The target is a bacterial DUF3024 domain-containing protein: MAFSEFEQKRYEKIVGSYIETRRPEPRIRDKLDISYRISGQSIEVFEVRPNWRDSSIIHEHPIAKATYVRTKNNWKIYWMRADLKWHGYEPDSTVKTLEQFIGVIDTDEFGCFWG

The starting binder is a nanobody, numbered sequentially along its chain: QVQLVESGGGLVQAGGSLRLSCAVSGRNLRIIAMGWFRQAPGKEREFVAGISWSDGKTYVADSAKGRFTISRDNAKNSVYLQMDSLKPEDTALYYCAAMVLGFLYTEDIEYGFNYWGQGTQVTVSS

Here is the predicted structure of the unmutated complex.
Amino acid sequence: MAFSEFEQKRYEKIVGSYIETRRPEPRIRDKLDISYRISGQSIEVFEVRPNWRDSSIIHEHPIAKATYVRTKNNWKIYWMRADLKWHGYEPDSTVKTLEQFIGVIDTDEFGCFWG
Amino acid sequence: QVQLVESGGGLVQAGGSLRLSCAVSGRNLRIIAMGWFRQAPGKEREFVAGISWSDGKTYVADSAKGRFTISRDNAKNSVYLQMDSLKPEDTALYYCAAMVLGFLYTEDIEYGFNYWGQGTQVTVSS
Repeated sequence: MAFSEFEQKRYEKIVGSYIETRRPEPRIRDKLDISYRISGQSIEVFEVRPNWRDSSIIHEHPIAKATYVRTKNNWKIYWMRADLKWHGYEPDSTVKTLEQFIGVIDTDEFGCFWG
Repeated sequence: QVQLVESGGGLVQAGGSLRLSCAVSGRNLRIIAMGWFRQAPGKEREFVAGISWSDGKTYVADSAKGRFTISRDNAKNSVYLQMDSLKPEDTALYYCAAMVLGFLYTEDIEYGFNYWGQGTQVTVSS
């Protein structure tokens, strides 16, 4: 089930504001940036990089994901590990609000999201 | 913290060989690529060789093609540059560079390489 239009607008404001505060300065964004995507019941945060051999090819590299679980009214947090698979974020595997997800990834207590 | 440490530079006569090594250290490293750049005095830093971490595919600048070979050790997060048939024109400070995900904060980025070593000097005498 996808988010309602109201939910999507609210979540875009929350995540979009955070992404804007963390983005690198404009002069390097064509070489390294961050963004997000809302898809289904998930919100993904990713790095944006051109292919280092061919700058016309743009890659999106997953960093963090929050998936809303409607039956529990909470969000499950995932991180992308070196094996290139999503793993549940065991320190705080669920949070009640999207703002709490932002807090978890921003604090990044164990260096799982931003190094 | 993420650190890149180069070694293997030195003084060598023209026609000689050197092997540079670089290791990246840090927690949960998601390496996309590693490579070597060089900078001669008064010149801009230039790409020498690189290797994609996912498939090991290598790329070598035209000025070094046939003479330099880049290789890696995935288990040690290390990259090596074998430099053969060295010329005086190869004299430069050689930098190891890494493209590592999740480490957005950097002061020096080129081709998306966000971490750089301090450099190791290679001097080729005639």

All structures and outcomes here are computed rather than measured, so real binding may differ.

Q: What does L101Q do in CDR3 of the starting binder?

A: Predicted binding is about the same, so the starting design remains the reference on which replacements are made. Leu101 lies against target Arg49 and His61. Glutamine keeps His61, trades Arg49 for Glu47, and hydrogen bonds to the target backbone at His61 and Pro62. Binder Arg30 meanwhile moves its hydrogen bond from target Pro62 to Phe113. The gains and losses may cancel.

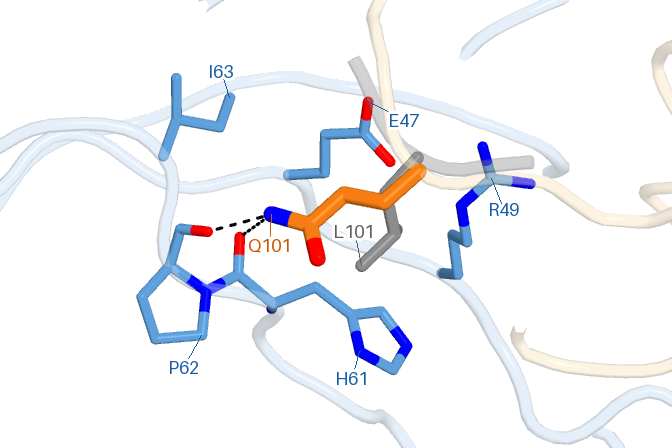
L101Q near target Glu47, Arg49, His61 and Pro62, with the old side chain gray, the new one orange and the target's residues blue. In every panel, a dashed line is a polar contact in that particular model; the discussion ignores those that don't recur across predictions.

Q: How do M99I and F103H fare together in CDR3?

A: This design is a far better predicted binder and becomes the reference. Ile99 meets target Arg49 and Trp52, as methionine does. Phe103 only grazes target Glu47 and Trp114, whereas His103 rests against Gly115 and hydrogen bonds to Glu47 through its own backbone. A smaller, polar ring may suit this acidic spot, but neither replacement is tested alone, so the credit cannot be divided.

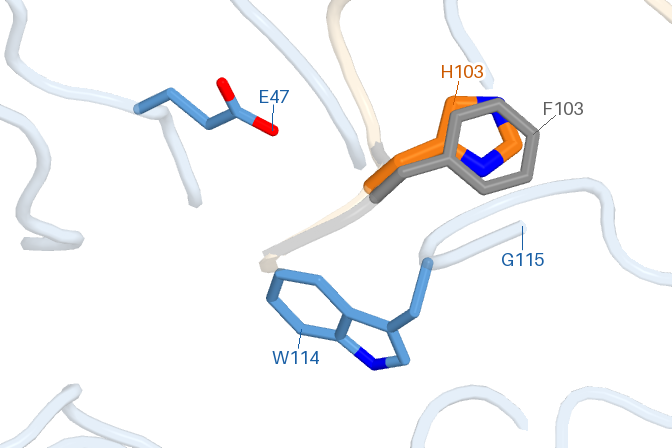
F103H beside target Glu47, Trp114 and Gly115.

Q: What happens with A33D in CDR1?

A: It is expected to hurt, and Ala33 stays. Both residues touch target Trp52, and aspartate adds a hydrogen bond to it, but binder Ser52 loses its own bond to that tryptophan. Exchanging one bond for another probably does not repay the cost of partly burying a charge.

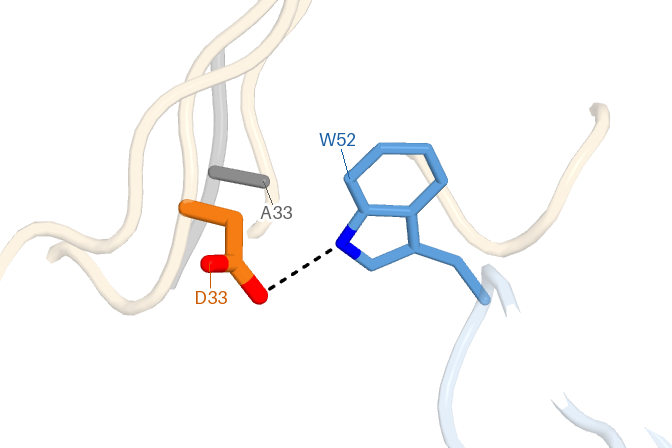
A33D next to target Trp52.

Q: What about removing two CDR3 hydroxyls with T106V and Y111F?

A: The design comes out level with the reference and is not kept. Val106 sits more closely against target Ile28 than threonine does, while either ring at 111 only brushes target Trp52. Binder Asn28 also gains hydrogen bonds to the target backbone, so added contacts need not improve a prediction.

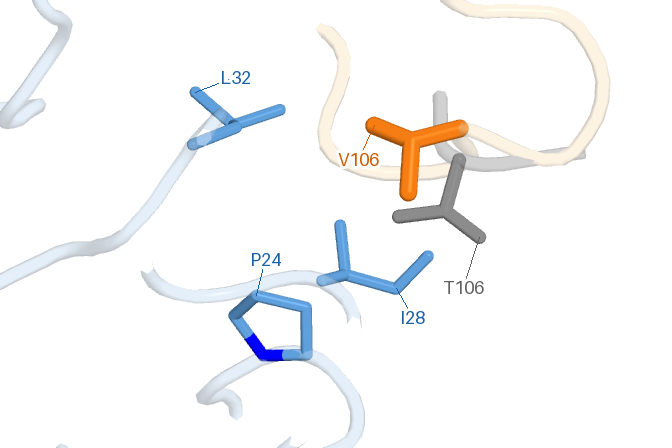
T106V with target Pro24, Ile28 and Leu32.

Q: What is the effect of N28Q in CDR1 with I99Q in CDR3?

A: The pair is expected to reduce affinity sharply and is dropped. Gln28 preserves the contact with target Trp79, but Gln99 hardly reaches target Arg49 and Trp52, which isoleucine lies against. Lost nonpolar contact at 99 is a plausible cause, though the longer side chain at 28 may contribute.

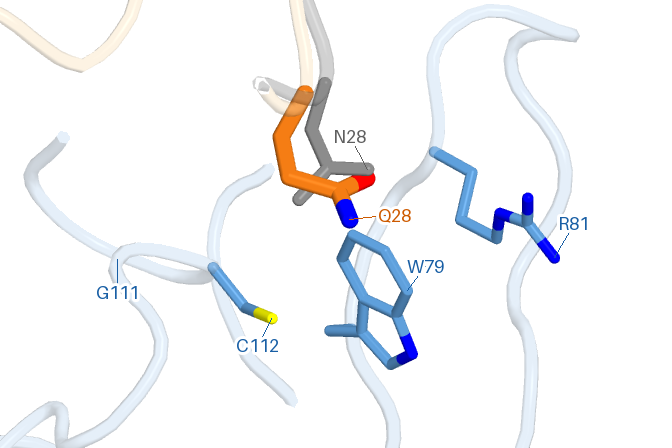
N28Q near target Trp79, Arg81, Gly111 and Cys112.

Q: How does G50S in CDR2 combine with L104M in CDR3?

A: The design comes out behind in the prediction, and the reference stands. Ser50 presses closer to target Trp52 than glycine does, while binder Phe47 and Ser52 lose their contacts with that ring, which suggests crowding. Met104 retains target Leu32 and Ile34 but exchanges Trp114 for Pro24. Either replacement could be responsible.

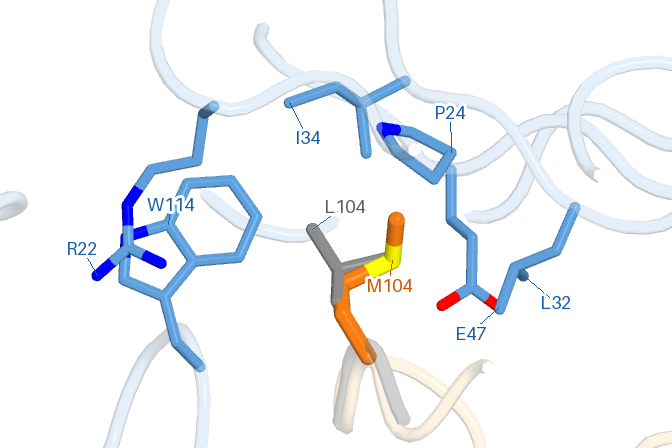
L104M among target Pro24, Leu32, Ile34 and Trp114.

Q: What does a neutral amide, A33N, do in CDR1?

A: It gives a poorer predicted binder and is set aside. Asparagine touches target Trp52 as alanine does, but the hydrogen bond from binder Ser52 again disappears. Since aspartate and asparagine behave alike, size or polarity is a likelier problem than charge alone.

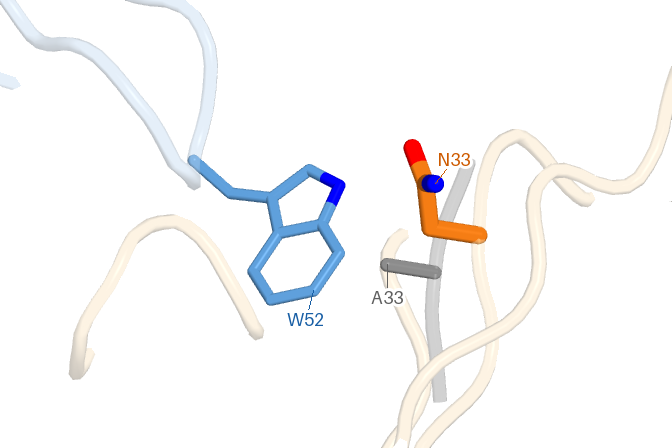
A33N beside target Trp52.

Q: What follows from V100L and Y105G in CDR3?

A: Predicted affinity is essentially unchanged, and neither is retained. Position 100 bonds to target Arg49 through its backbone, which leucine also does. Tyr105 only skims target Leu32, so glycine has little contact to lose. Elsewhere, binder Glu107 gains a salt bridge to target Arg27, while binder Ile99 parts from target Arg49.

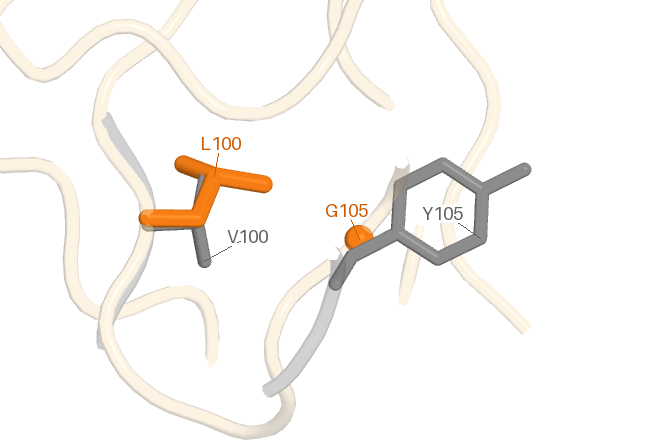
V100L and Y105G, with no target residue close enough to be drawn.

Q: How does the binder respond to R30I in CDR1?

A: The replacement is expected to reduce affinity, so Arg30 stays. Arginine lies along target Met80, Arg81 and Ala82 and hydrogen bonds to the backbone of Pro62. Isoleucine keeps those neighbours but cannot make the bond, and binder Arg27 loses its hold on target Phe110. The site seems to suit a long side chain with a polar tip.

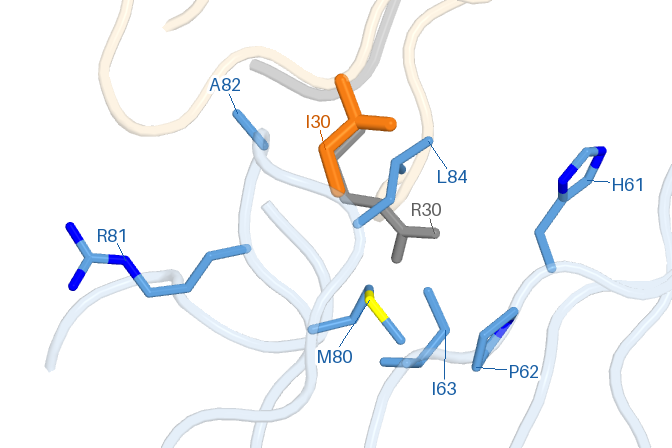
R30I near target Pro62, Met80, Arg81 and Ala82.

Q: And an aromatic ring at the same position, R30Y?

A: This design falls far behind in the prediction and is discarded. Tyrosine touches target Ala82 and Leu84, giving up Met80 and Arg81 as well as the Pro62 bond. Binder Arg27 again leaves target Phe110. A rigid ring may be unable to follow arginine's path, which would fit a larger loss than with isoleucine.

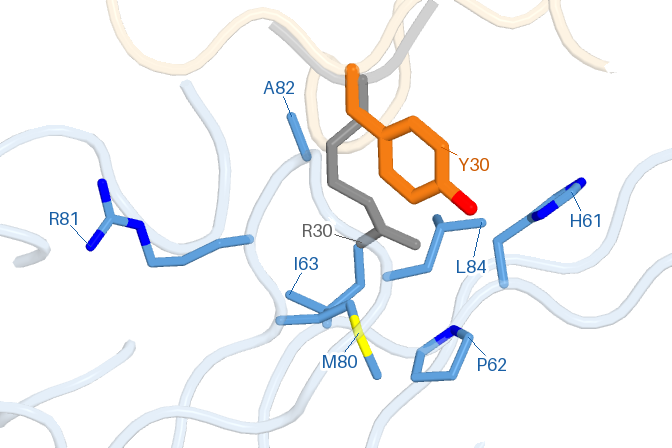
R30Y with target Pro62, Met80, Arg81, Ala82 and Leu84.

Q: What does trimming a methyl group with T106S do in CDR3?

A: It makes no clear difference to predicted binding, and Thr106 remains. Threonine has only glancing contact with target Pro24 and Ile28, and serine makes no lasting contact. Together with the valine design, this suggests a tolerant position.

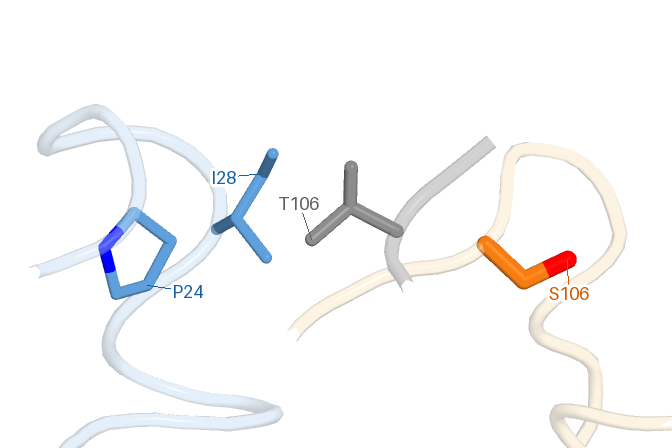
T106S near target Pro24 and Ile28.

Q: How does L101H in CDR3 compare with the reference?

A: It is a poorer predicted binder, so Leu101 is kept. Leucine here spans target Glu47, Arg49 and His61, while histidine holds only His61. Glutamine also gives up Arg49, but may make up for it with hydrogen bonds to the target backbone that histidine does not form.

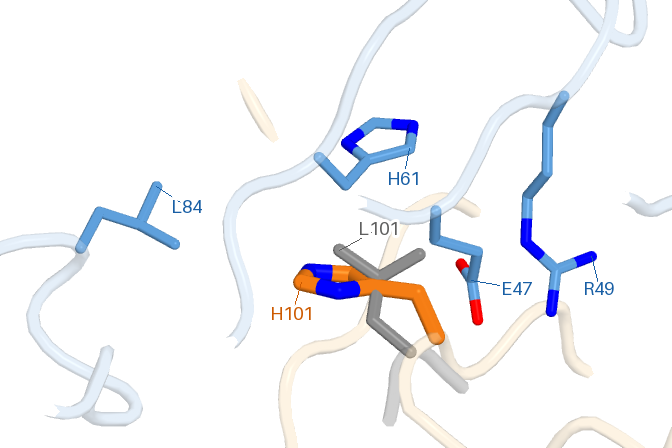
L101H beside target Glu47, Arg49 and His61.

Q: What about two tyrosines in CDR3, V100Y and F113Y?

A: They are expected to hurt badly, and both are dropped. Position 100 keeps its backbone bond to target Arg49, and 113 still meets target Trp52. However, binder Ser52 loses its bond to Trp52, and binder Leu104 separates from target Trp114. Added bulk may shift the loops, though the contacts do not fully explain so large a loss.

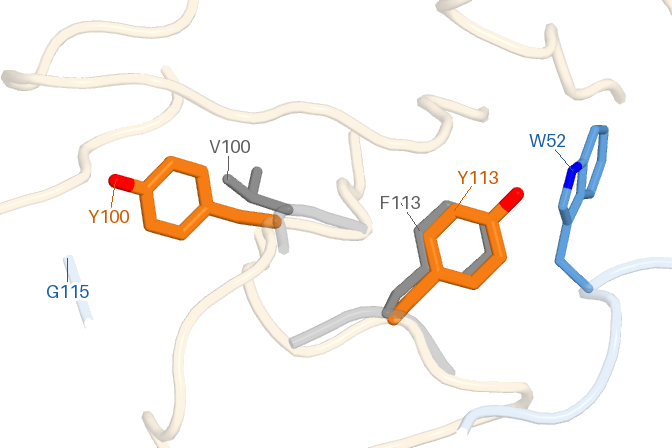
V100Y and F113Y with target Trp52 and Gly115.

Q: What comes of pairing L101E with L104F in CDR3?

A: The design comes out behind in the prediction and is not adopted. Glu101 hydrogen bonds to target His61 but loses Arg49 and Glu47, whose like charge may repel it. Phe104 keeps leucine's partners and adds target Pro24 and a backbone bond with Trp114. Binder Ser52 also loses its bond to target Trp52. The effect of Phe104 alone remains unknown.

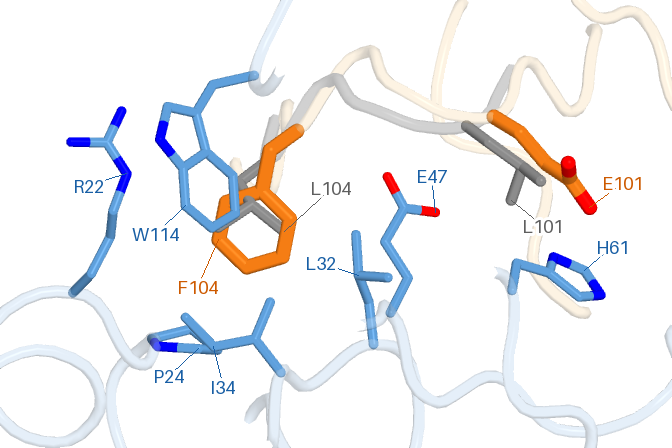
L101E and L104F among target Pro24, Glu47, His61 and Trp114.

Q: How do R30L in CDR1 and G102P in CDR3 fare?

A: They are expected to reduce affinity, and the reference is unchanged. Leu30 touches target Ala82 and Leu84 but loses Pro62, Met80 and Arg81. The backbone of Gly102 bonds to target Glu47, Trp114 and Gly115, whereas proline simply leans on target Phe113. Proline lacks an amide hydrogen and restricts the loop's shape, which may explain those lost bonds, but either replacement could hurt.

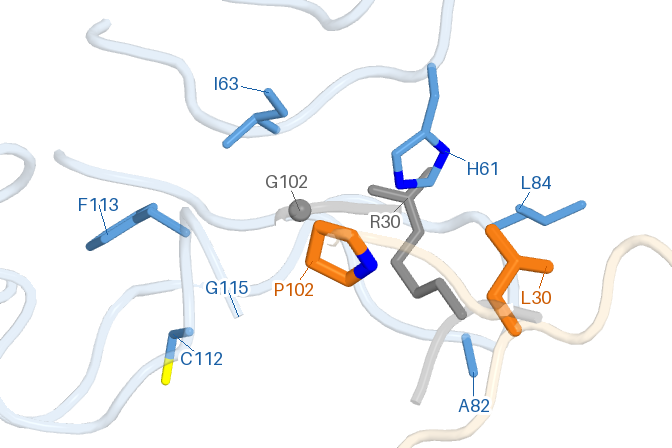
R30L and G102P near target Ala82, Leu84, Phe113 and Gly115.

Q: What does Y59L do in CDR2?

A: It is expected to enhance affinity and joins the reference. Leucine touches target Trp52 and Arg53, just as tyrosine does. Elsewhere, binder Lys57 now meets target Arg53, binder Thr106 reaches target Pro24, and binder Leu104 forms a backbone bond with target Trp114. The smaller side chain may let the nanobody settle more closely.

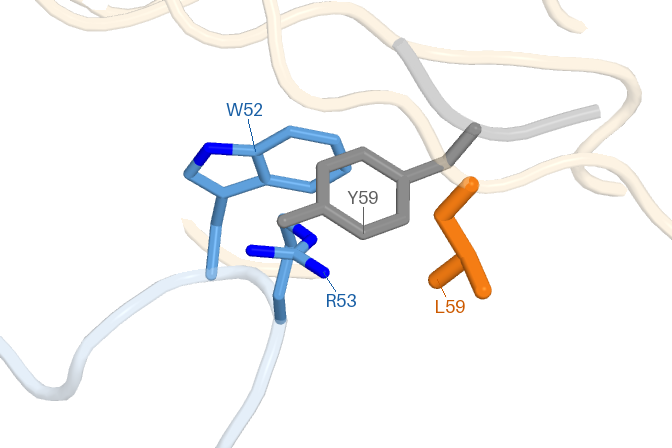
Y59L beside target Trp52 and Arg53.

Q: What is the effect of I32L in CDR1?

A: It is expected to help and is carried forward. Isoleucine only brushes target Trp52 and His61, while leucine rests against His61, perhaps because it branches farther from the backbone. Binder Asn28 also gains a hydrogen bond to the backbone of target Phe110, and binder Leu104 trades target Ile34 for Pro24.

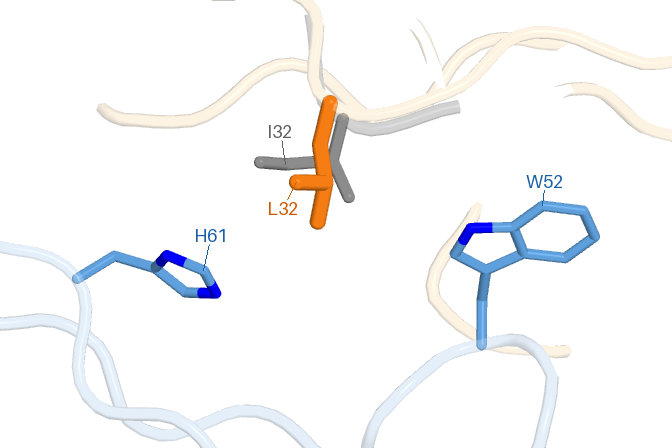
I32L near target Trp52 and His61.

Q: Which design is best overall?

A: The one carrying I32L, Y59L, M99I and F103H is a far better predicted binder than the start, with a confidently modelled interface. Its sequence is: QVQLVESGGGLVQAGGSLRLSCAVSGRNLRILAMGWFRQAPGKEREFVAGISWSDGKTLVADSAKGRFTISRDNAKNSVYLQMDSLKPEDTALYYCAAIVLGHLYTEDIEYGFNYWGQGTQVTVSS

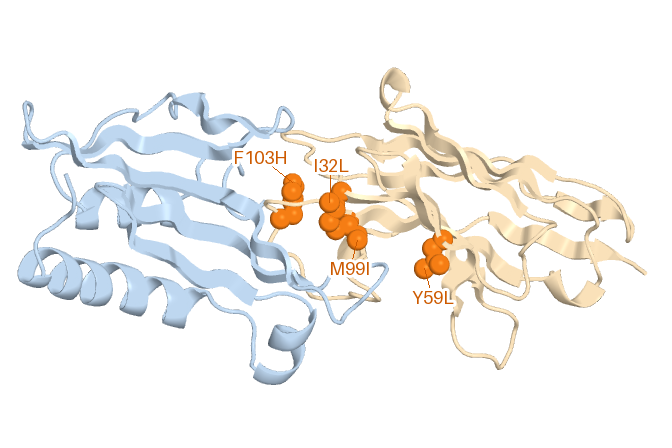
The final complex, with the target pale blue, the binder pale orange and the side chains that differ from the start as orange spheres.

Q: What does this target want from a binder?

A: The predictions favor a snug, mostly nonpolar setting for target Trp52, built from binder Ala33, Phe47, Leu59, Ile99 and Phe113, with a hydrogen bond from Ser52. Every design that loses this bond comes out behind. They also favor binder leucines at 32 and 101 against target His61, and a long, flexible Arg30 beside target Met80 to Ala82.

In CDR3, the backbone of Val100, Gly102, His103 and Gly112 supplies hydrogen bonds to target Glu47 and Arg49, while binder Leu104 and Ile109 cover the patch around target Leu32. Binder positions 105, 106 and 111 appear tolerant of the replacements tried.

The predictions argue against larger polar residues at 33, hydrophobic or aromatic replacements for Arg30, and histidine at 101. On the weaker evidence of paired replacements, they also discourage serine at 50, glutamine at 99, glutamate at 101, proline at 102 and tyrosines at 100 and 113.